# Side-chain edits to a minibinder against an SGNH/GDSL hydrolase

The target was an SGNH/GDSL hydrolase family protein from Bacillaceae, possibly one domain of the full protein. The site combined loops and parts of helices, with several aromatic side chains among polar and charged ones. The binder had 77 residues, forming two helices joined by a loop.

Target sequence: MLKKFTLLYVALAMILSSCSQFESLQKGNFNKVKETGVELKEALPTSFFPRDLHIVAAGDSLTQGVGDSTNTGGYIPYLTEQLENEKAIKNANFENFGVRGNRTDQLLKRLNNKNVQSSIKEADLIILTIGGNDLMKVVKQNFSSLNLNLFHAEQKLFAKQLQEIFLSIRSHNQEAPIVLVGLYNPFYSWFADVEEMNQIVDEWNSQSLSIVTQDGNAHFVDIHDIFLNNEENLLYTDYFHPNDRGYQLIADRIYETLDEQVIDSISN

Starting binder sequence: EEEEEEEEEEKLRKLNRALEESKEQLEMIKELIEQYENSPNKTPFGERLYEMLQKMAEKLKERIRRLEEEQEEFERQ

Predicted structure:
């Protein structure tokens, strides 16, 4: 028996104070538990020891939940319910750092906040919504002479800052999957479809997908098509942000991506 | 009784929030509309957005009017 058994008593004692369901694992033969613990872990289904997830949600009004009738974080309550139905997941605990109106530069600055950094460090999953206000900045600053080239120029800055956001997150958490929720066109449901806006959203989403792919453990959630629908009202009374139904559909799309690509990795 | 009071208070809170948010959005849209109308150089892209913003403004004005009427009704009893 190695001296590691005596060190194990301290580590297990600290863990045990928060989780009584693991008593049987602690009583095992310590040397054999280390070897058997690895084998036992691999032999048991992940749902046998459901875990709590710490999820950091950051970004703009879609994460803050503007348009949500419950004031509970937009897509978050729907996604929480879906995740907690997974046998491998006991609780999905969200920390919400959404801020209405934030652009990529403002989110990047907030990632220098020690509390945000601490939460990212402990996160099992990170979900981002950002970029809509970067688009709206172009509209607000250039409306009198708006053209596609202004959006293409801003796209370069958006891409650079989004890349810096990923690097900043990775400086605090190398392992957790990052989910980036894509952009949508809020103007599609109006009488005049502004086709240029669809083109811009597609181009920025393609750029976002490229950046996501470079990370190695990031996933892009495309929501553009959800809001290309005239049969159902998905917008809040401001005709810009999602309503409750819109947020539910966003959560469904996030969950589909998590279920297919992420849940197995965060439950191991 | 108590349940009905809490339900009515929640309705009023949602009403006031919707009204405030609709007014805020309308003010942003009005600023963009005015900016465009004062512009000497207009583009076809800007014209389509302007027409859309005008329609959004009219719908928001009508929604605000309905919310204000509903708020007024609530205050009477």
């Amino acid at each position: 028996m190695l001296k590691k058994f005596t060190l194990l008593y301290v580590a297990l004692a600290m863990i045990l104070s928060s989780c009584s369901q693991f008593e049987s694992l602690q009583k095992g033969n310590f040397n054999k538990v280390k070897e058997t613990g690895v084998e036992l872990k691999e032999a048991l289904p992940t749902s046998f020891f459901p875990r709590d997830l710490h999820i950091v949600a950051a970004g703009d009004s879609l994460t803050q939940g503007v348009g949500d009738s419950t004031n509970t974080g937009g897509y978050i309550p729907y996604l929480t319910e879906q995740l907690e139905n997974e046998k491998a997941i006991k609780n999905a605990n969200f920390e919400n750092f959404g801020v209405r109106g934030n652009r990529t530069d403002q989110l990047l600055k907030r990632l220098n906040n020690k509390n945000v950094q601490s939460s990212i460090k402990e996160a099992d999953l990170i979900i981002l919504t950002i970029g809509g206000n970067d688009l709206m900045k172009v509209v607000k600053q250039n409306f009198s002479s708006l053209n596609l080239n202004l959006f293409h120029a801003e796209q370069k800055l958006f891409a650079k800052q989004l890349q810096e956001i990923f690097l900043s997150i990775r400086s605090h958490n190398q392992e957790a999957p990052i989910v980036l929720v894509g952009l949508y066109n809020p103007f599609y449901s109006w009488f005049a479809d502004v086709e240029e806006m669809n083109q811009i959203v597609d181009e920025w989403n393609s750029q976002s997908l490229s950046i996501v792919t470079q990370d190695g453990n990031a996933h892009f959630v495309d929501i553009h098509d959800i809001f290309l629908n005239n049969e159902e009202n998905l917008l809040y009374t401001d005709y810009f942000h999602p309503n409750d139904r819109g947020y539910q559909l966003i959560a469904d799309r996030i969950y589909e991506t998590l279920d297919e690509q992420v849940i197995d990795s965060i439950s191991n | 009784e108590e349940e009905e009071e809490e339900e009515e208070e929640e309705k009023l809170r949602k009403l006031n929030r919707a009204l405030e948010e609709s007014k805020e959005q309308l003010e942003m849209i009005k600023e963009l509309i005015e900016q465009y109308e004062n512009s000497p150089n207009k583009t076809p892209f800007g014209e389509r957005l302007y027409e859309m913003l005008q329609k959004m403004a009219e719908k928001l004005k009508e929604r605000i009017r309905r919310l204000e009427e509903e708020q007024e009704e609530f205050e009477r009893q």

All structures and outcomes below were computational predictions, and none was tested experimentally. Each variant was made from, and compared with, the best design up to that point, called the parent sequence. Every edited position belonged to the binder.

## The first helix

The first variant, Lys14→Ser, left predicted affinity essentially unchanged. Lys14 had only grazed target Ser69, and serine made no lasting contact. Binder Arg17 also lost its hydrogen bond to the backbone of target Asp68, apparently at little cost. The edit was not kept.

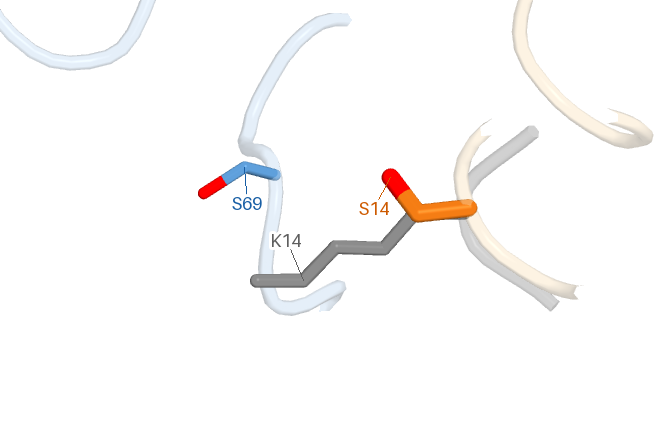
Lys14→Ser beside target Ser69, with the old side chain in gray, the new one in orange and target residues in blue. Each close-up shows one of several predicted models, with close polar atoms joined by dashes; some don't hold up in repeat predictions, and the text doesn't count them.

Met28→Gln likewise had no clear predicted effect and was set aside. Methionine had rested against target Lys140, whereas the more polar glutamine found no stable partner. Binder Leu32 and Gln35 lost contact with Lys140 too, and the Arg17 bond to target Asp68 disappeared, while binder Tyr36 reached target Ser144. The Lys140 contacts therefore seemed to contribute little.

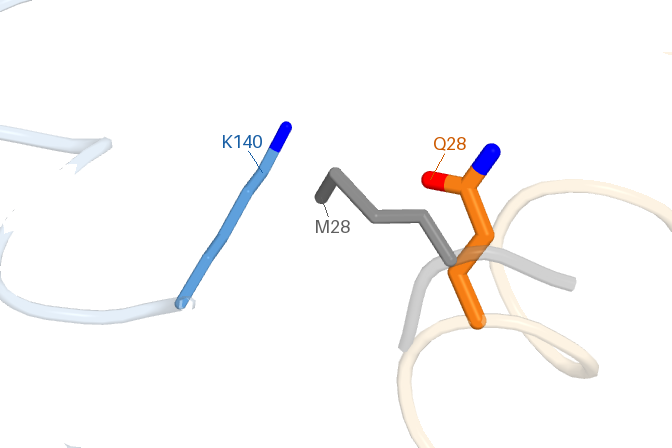
Met28→Gln near target Lys140.

## The second helix and connecting loop

Met52→Leu, in the second helix, was predicted to strengthen binding. Methionine had lain against target Phe187 and Trp190. Leucine kept Phe187 and met Phe191 instead of Trp190, and binder Leu49 now also touched Phe187. A branched, less flexible hydrophobic side chain may have fitted these aromatic rings better. This variant became the parent sequence.

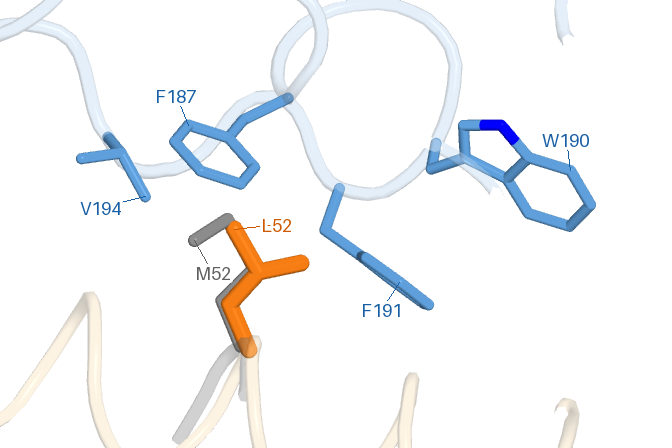
Met52→Leu with target Phe187, Trp190, Phe191 and Val194.

For Arg63→Trp, farther along that helix, the predicted effect was neutral. Both side chains leaned on target Thr237, so the large ring gained no new partner. The salt bridge from binder Glu24 to target Arg100 was lost, as was the contact of binder Lys59 with target Trp190. Arg63 was retained.

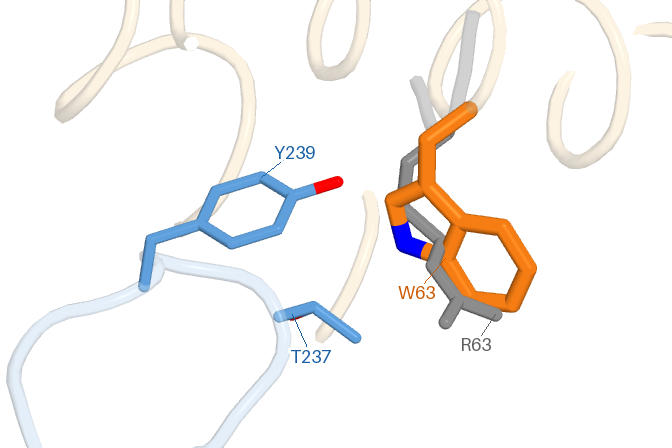
Arg63→Trp with target Thr237 and Tyr239.

The loop edit Asn41→Phe was expected to leave affinity about the same. Both residues merely skimmed target Ser144 and Ser145, leaving the ring little surface to cover. Elsewhere, binder Ala18 gained contact and a backbone hydrogen bond with target Tyr236, and binder Ser39 a hydrogen bond to target Ser144. The edit was not adopted.

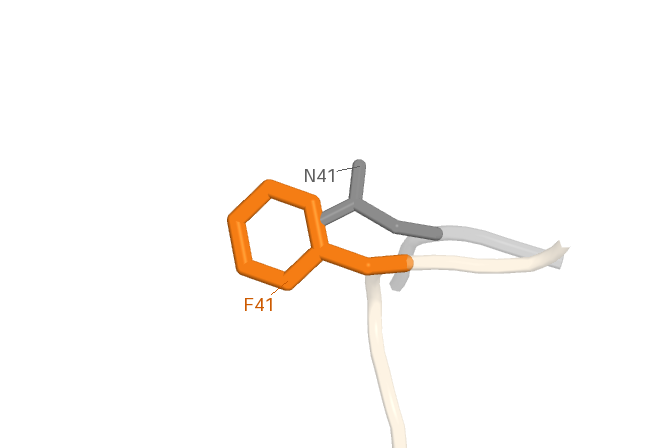
Asn41→Phe, with no target residue close enough to be drawn.

Lys42→Leu in the loop, together with Lys55→Val and Lys59→Ile in the second helix, sharply decreased predicted affinity. In the parent sequence, Lys42 had brushed target Ser144, Lys55 had touched Phe191, and Lys59 had lain across Trp190, Phe191 and Tyr239. The variant could not be placed reliably on the target and was discarded. Lysine can lay its long chain over aromatic rings while keeping its charge in water, which shorter β-branched residues cannot do, but no single edit could be blamed.

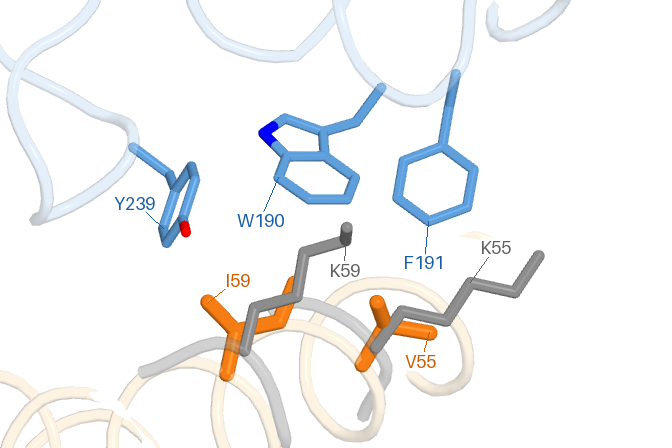
Lys55→Val and Lys59→Ile with target Trp190, Phe191 and Tyr239.

Phe45→Ser, at the start of the second helix, was predicted to weaken binding greatly. The phenyl ring had occupied a largely hydrophobic pocket formed by target Leu146, Asn147, Phe151, Val194, Glu196, Met197 and Ile200. With serine, no dependable binding arrangement emerged, probably because a small polar side chain left the pocket empty. Phe45 stayed.

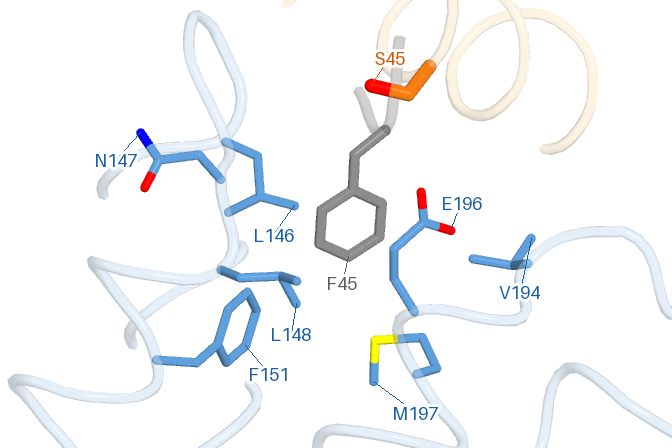
Phe45→Ser, overlaid on the parent's pose, with target residues including Leu146, Phe151, Val194 and Met197.

A variant combining Leu32→Gln and Gln35→Ile in the first helix with Phe45→Tyr also had a strongly negative predicted effect. Leu32 had covered target Lys140 and Phe143, Gln35 had hydrogen-bonded to the Phe143 backbone, and Phe45 had filled its pocket. The edits made two hydrophobic contact residues more polar and removed a hydrogen-bonding side chain. The resulting complex was too uncertain to interpret, and this variant alone could not separate the causes. It was dropped.

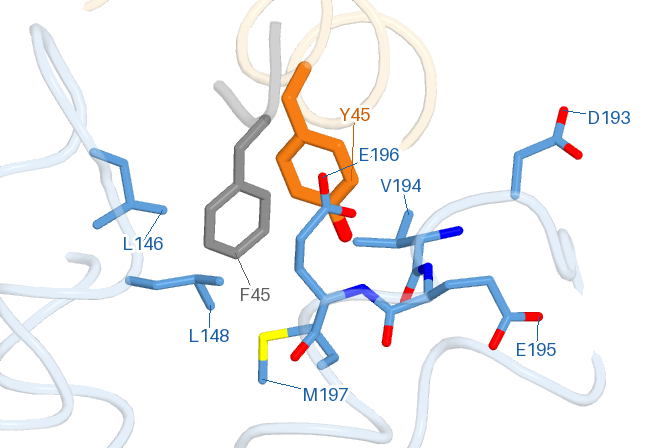
Phe45→Tyr from the combined variant, overlaid on the parent's pose, with target residues including Leu146, Val194, Glu196 and Met197.

## The polar patch and the aromatic rim

Arg17→Ala, Ser22→Phe and Glu24→Lys, all in the first helix, were together expected to reduce affinity. Arg17 had hydrogen-bonded to target Asn71, Ser22 had sat at the edge of Thr237, and Glu24 had formed a salt bridge with Arg100. The variant's position on the target was unresolved. A lost hydrogen bond, crowding near Thr237 or a positive charge facing Arg100 could each have contributed. None of these edits was kept.

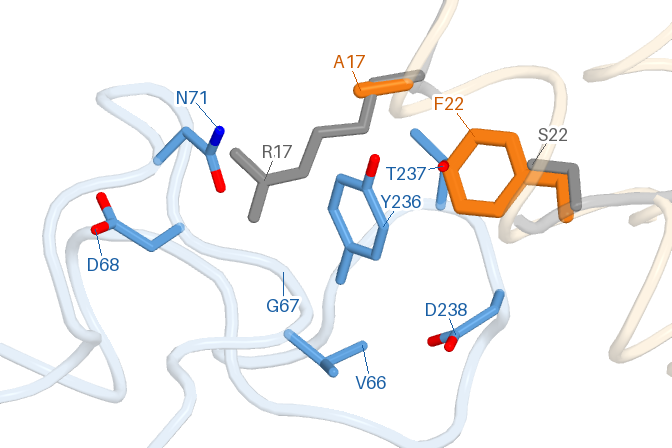
Arg17→Ala and Ser22→Phe, overlaid on the parent's pose, with target residues including Asp68, Asn71, Tyr236 and Thr237.

With Lys55→Ala, predicted affinity held steady. Lysine had touched target Phe191, and alanine touched Trp190 instead. The long, charged side chain thus appeared dispensable, although shortening it offered no advantage, and the parent sequence stood.

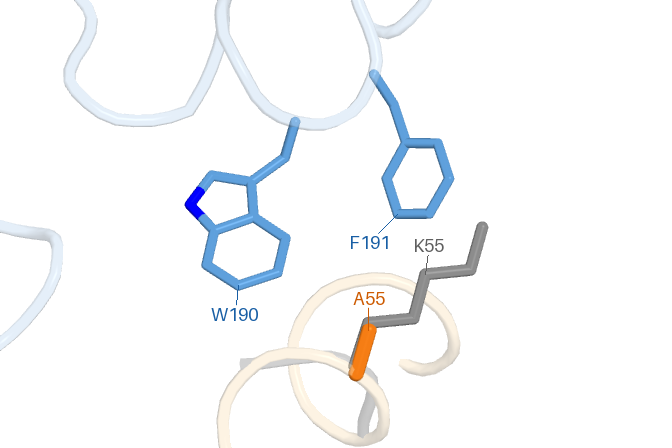
Lys55→Ala with target Trp190 and Phe191.

## The hydrophobic pocket and the Phe143–Leu146 loop

Phe45→Tyr on its own was predicted to weaken binding severely. The pocket contacts of phenylalanine gave way to a complex with no reliable geometry. Tyrosine adds only a hydroxyl, which may have been too bulky or too costly to bury among target Leu146, Phe151, Met197 and Ile200. This rejected edit could by itself have accounted for the drop in the earlier variant that contained it.

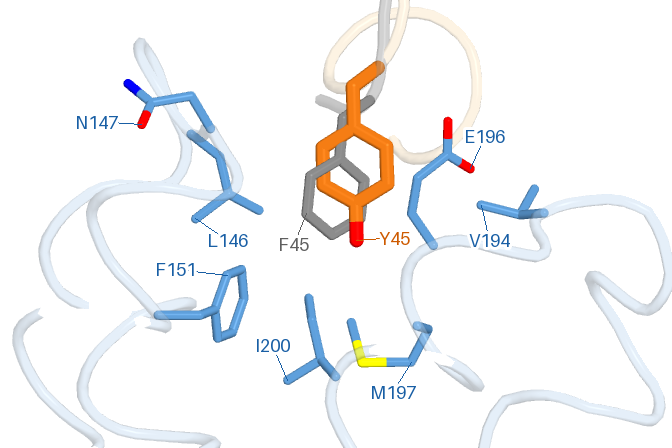
Phe45→Tyr with target residues including Leu146, Phe151, Met197 and Ile200.

At the next position, Gly46→Ser produced a large increase in predicted affinity. Glycine had been only marginally in contact with target Phe143 and Leu146. Serine nestled against Ser144 and hydrogen-bonded to the target backbone at Phe143, Ser144, Ser145 and Leu146. Binder Tyr36, Ser39 and Thr43 also gained interactions with Ser144. The small hydroxyl-bearing side chain probably satisfied exposed backbone groups and helped seat the neighboring binder residues. The edit was carried forward.

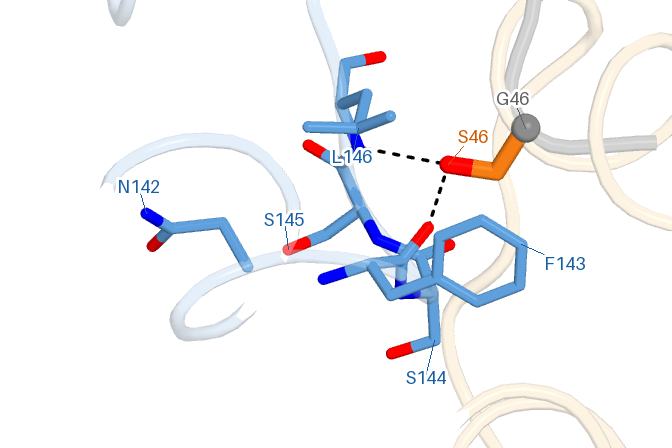
Gly46→Ser with the target loop from Asn142 to Leu146.

Leu49→Met, one helical turn later, was expected to enhance affinity. Leucine had contacted target Phe143 and Phe187. Methionine kept both and extended to Leu146, Val194 and Met197, which also bordered binder Phe45. Its longer, unbranched chain apparently filled this hydrophobic space more completely, and it entered the parent sequence.

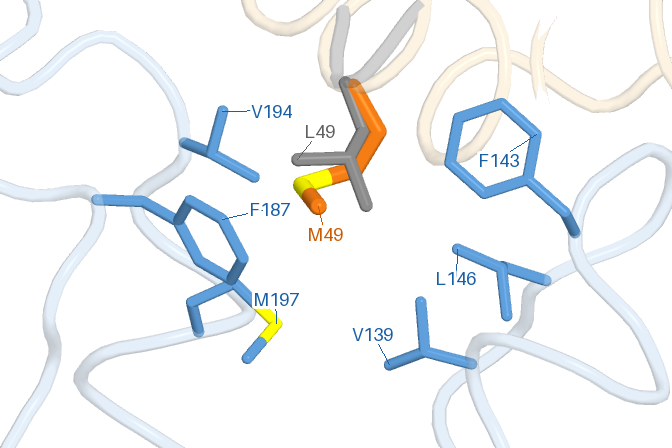
Leu49→Met with target residues including Phe143, Leu146, Phe187, Val194 and Met197.

The predicted effect of Thr43→Trp, Phe45→Trp and Met49→Tyr together was strongly negative. Thr43, in the binder loop, had touched target Ser145 and hydrogen-bonded to the Leu146 backbone, while Phe45 and Met49 had filled adjoining hydrophobic spaces. No trustworthy complex was obtained. Enlarging all three probably overfilled the region, although their separate effects remained unknown. The variant was abandoned.

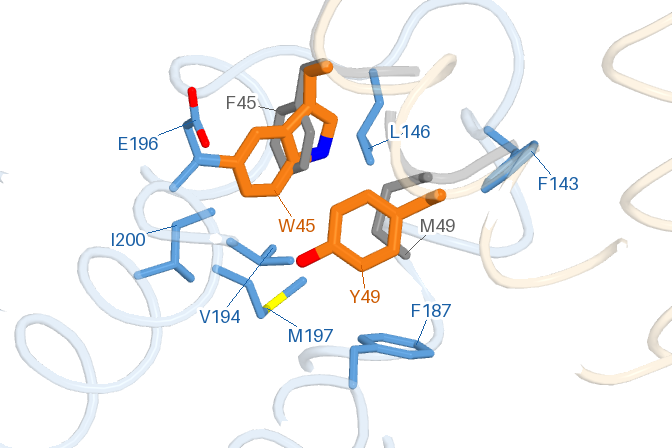
Phe45→Trp and Met49→Tyr with target residues including Phe143, Leu146, Phe187 and Met197.

Predicted affinity fell steeply with Ser46→Tyr. Serine had been hydrogen-bonded along the target backbone from Phe143 to Leu146, whereas the tyrosine variant had no well-defined placement. Tyrosine also carries a hydroxyl, but at the end of a ring that was probably far too large for a gap suited to glycine or serine. Ser46 was retained.

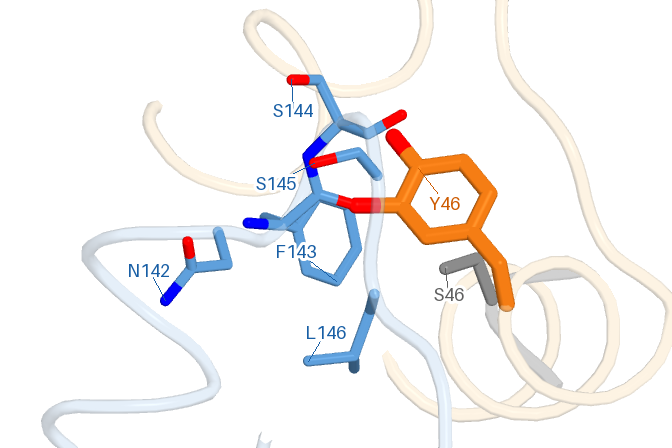
Ser46→Tyr with the target loop from Asn142 to Leu146.

## Around Trp190 and the Tyr236–Tyr239 loop

Arg17→Tyr in the first helix, with Met56→Ile and Arg63→Leu in the second, was predicted to strengthen binding. Arg17 had by then only rested against target Asn71. Tyrosine instead hydrogen-bonded to the Gly67 backbone and lay against Tyr236. Ile56 preserved methionine's contacts with target Phe187, Trp190 and Tyr239. Leu63 kept Thr237 but gave up arginine's contact and hydrogen bond with Tyr239.

Nearby, the backbone of binder Ala18 gained a hydrogen bond to target Thr237, while binder Glu21 lost its bond to Tyr236 and approached the like-charged Asp238. The new tyrosine contacts offered a plausible explanation, but no edit was tested alone. All three were carried forward.

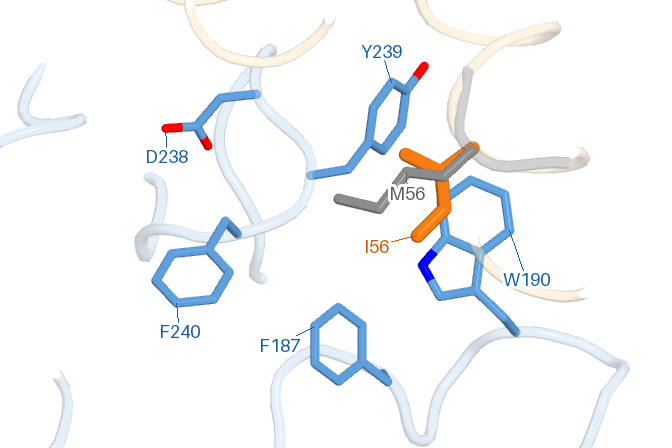
Met56→Ile with target Phe187, Trp190, Asp238, Tyr239 and Phe240.

Lys55→Ser made no appreciable difference to predicted affinity. In this parent sequence, lysine only grazed target Trp190 and Phe191, and serine only grazed Trp190. As with alanine, the result suggested a peripheral position, and the edit was not kept.

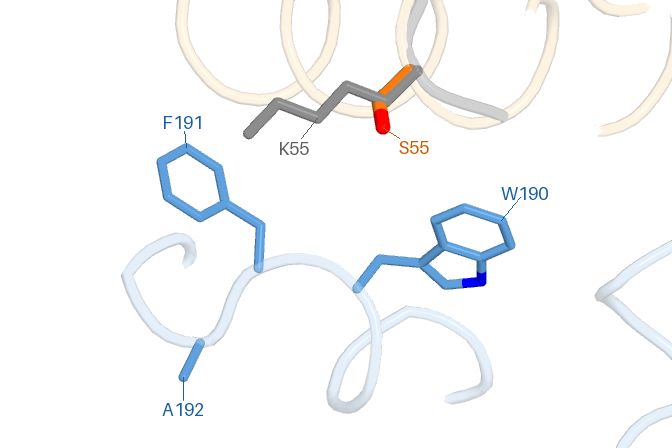
Lys55→Ser with target Trp190, Phe191 and Ala192.

## The complete interface

The best design carried Arg17→Tyr, Gly46→Ser, Leu49→Met, Met52→Leu, Met56→Ile and Arg63→Leu. It was predicted to bind much more strongly than the starting design, with a confidently modelled interface.

Final binder sequence: EEEEEEEEEEKLRKLNYALEESKEQLEMIKELIEQYENSPNKTPFSERMYELLQKIAEKLKELIRRLEEEQEEFERQ

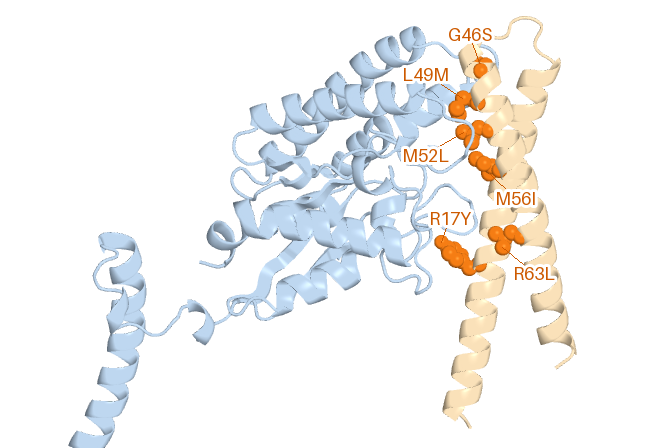
The final complex, with the target in pale blue, the binder in pale orange and side chains that differ from the start as orange spheres.

The predictions favored an interface centered on the start of the binder's second helix. Position 45 called for phenylalanine in the pocket lined by target Leu146, Phe151, Val194, Met197 and Ile200. Position 46 was best served by a small serine bonding to the target backbone from Phe143 to Leu146. Flexible methionine was preferred at 49, between target Phe143, Phe187 and Met197, and leucine at 52, against Phe187 and its aromatic neighbors.

Around this core, binder Ile56, Lys59 and Leu60 covered the surface from target Trp190 to Tyr239, Leu32 and Leu53 met target Phe143, and Glu21 and Glu24 paired with target Arg100. Tyr17, Ile56 and Leu63 were favored only as a set. The edits tried singly at binder positions 14, 28, 41, 55 and 63 mattered little.

The predictions argued most clearly against serine or tyrosine at 45 and a bulky ring at 46. With less certainty about the individual causes, they also disfavored enlarging 43, 45 and 49 together, replacing the lysines at 42, 55 and 59 together with branched hydrophobic residues, and the combined first-helix edits that put a positive charge opposite target Arg100.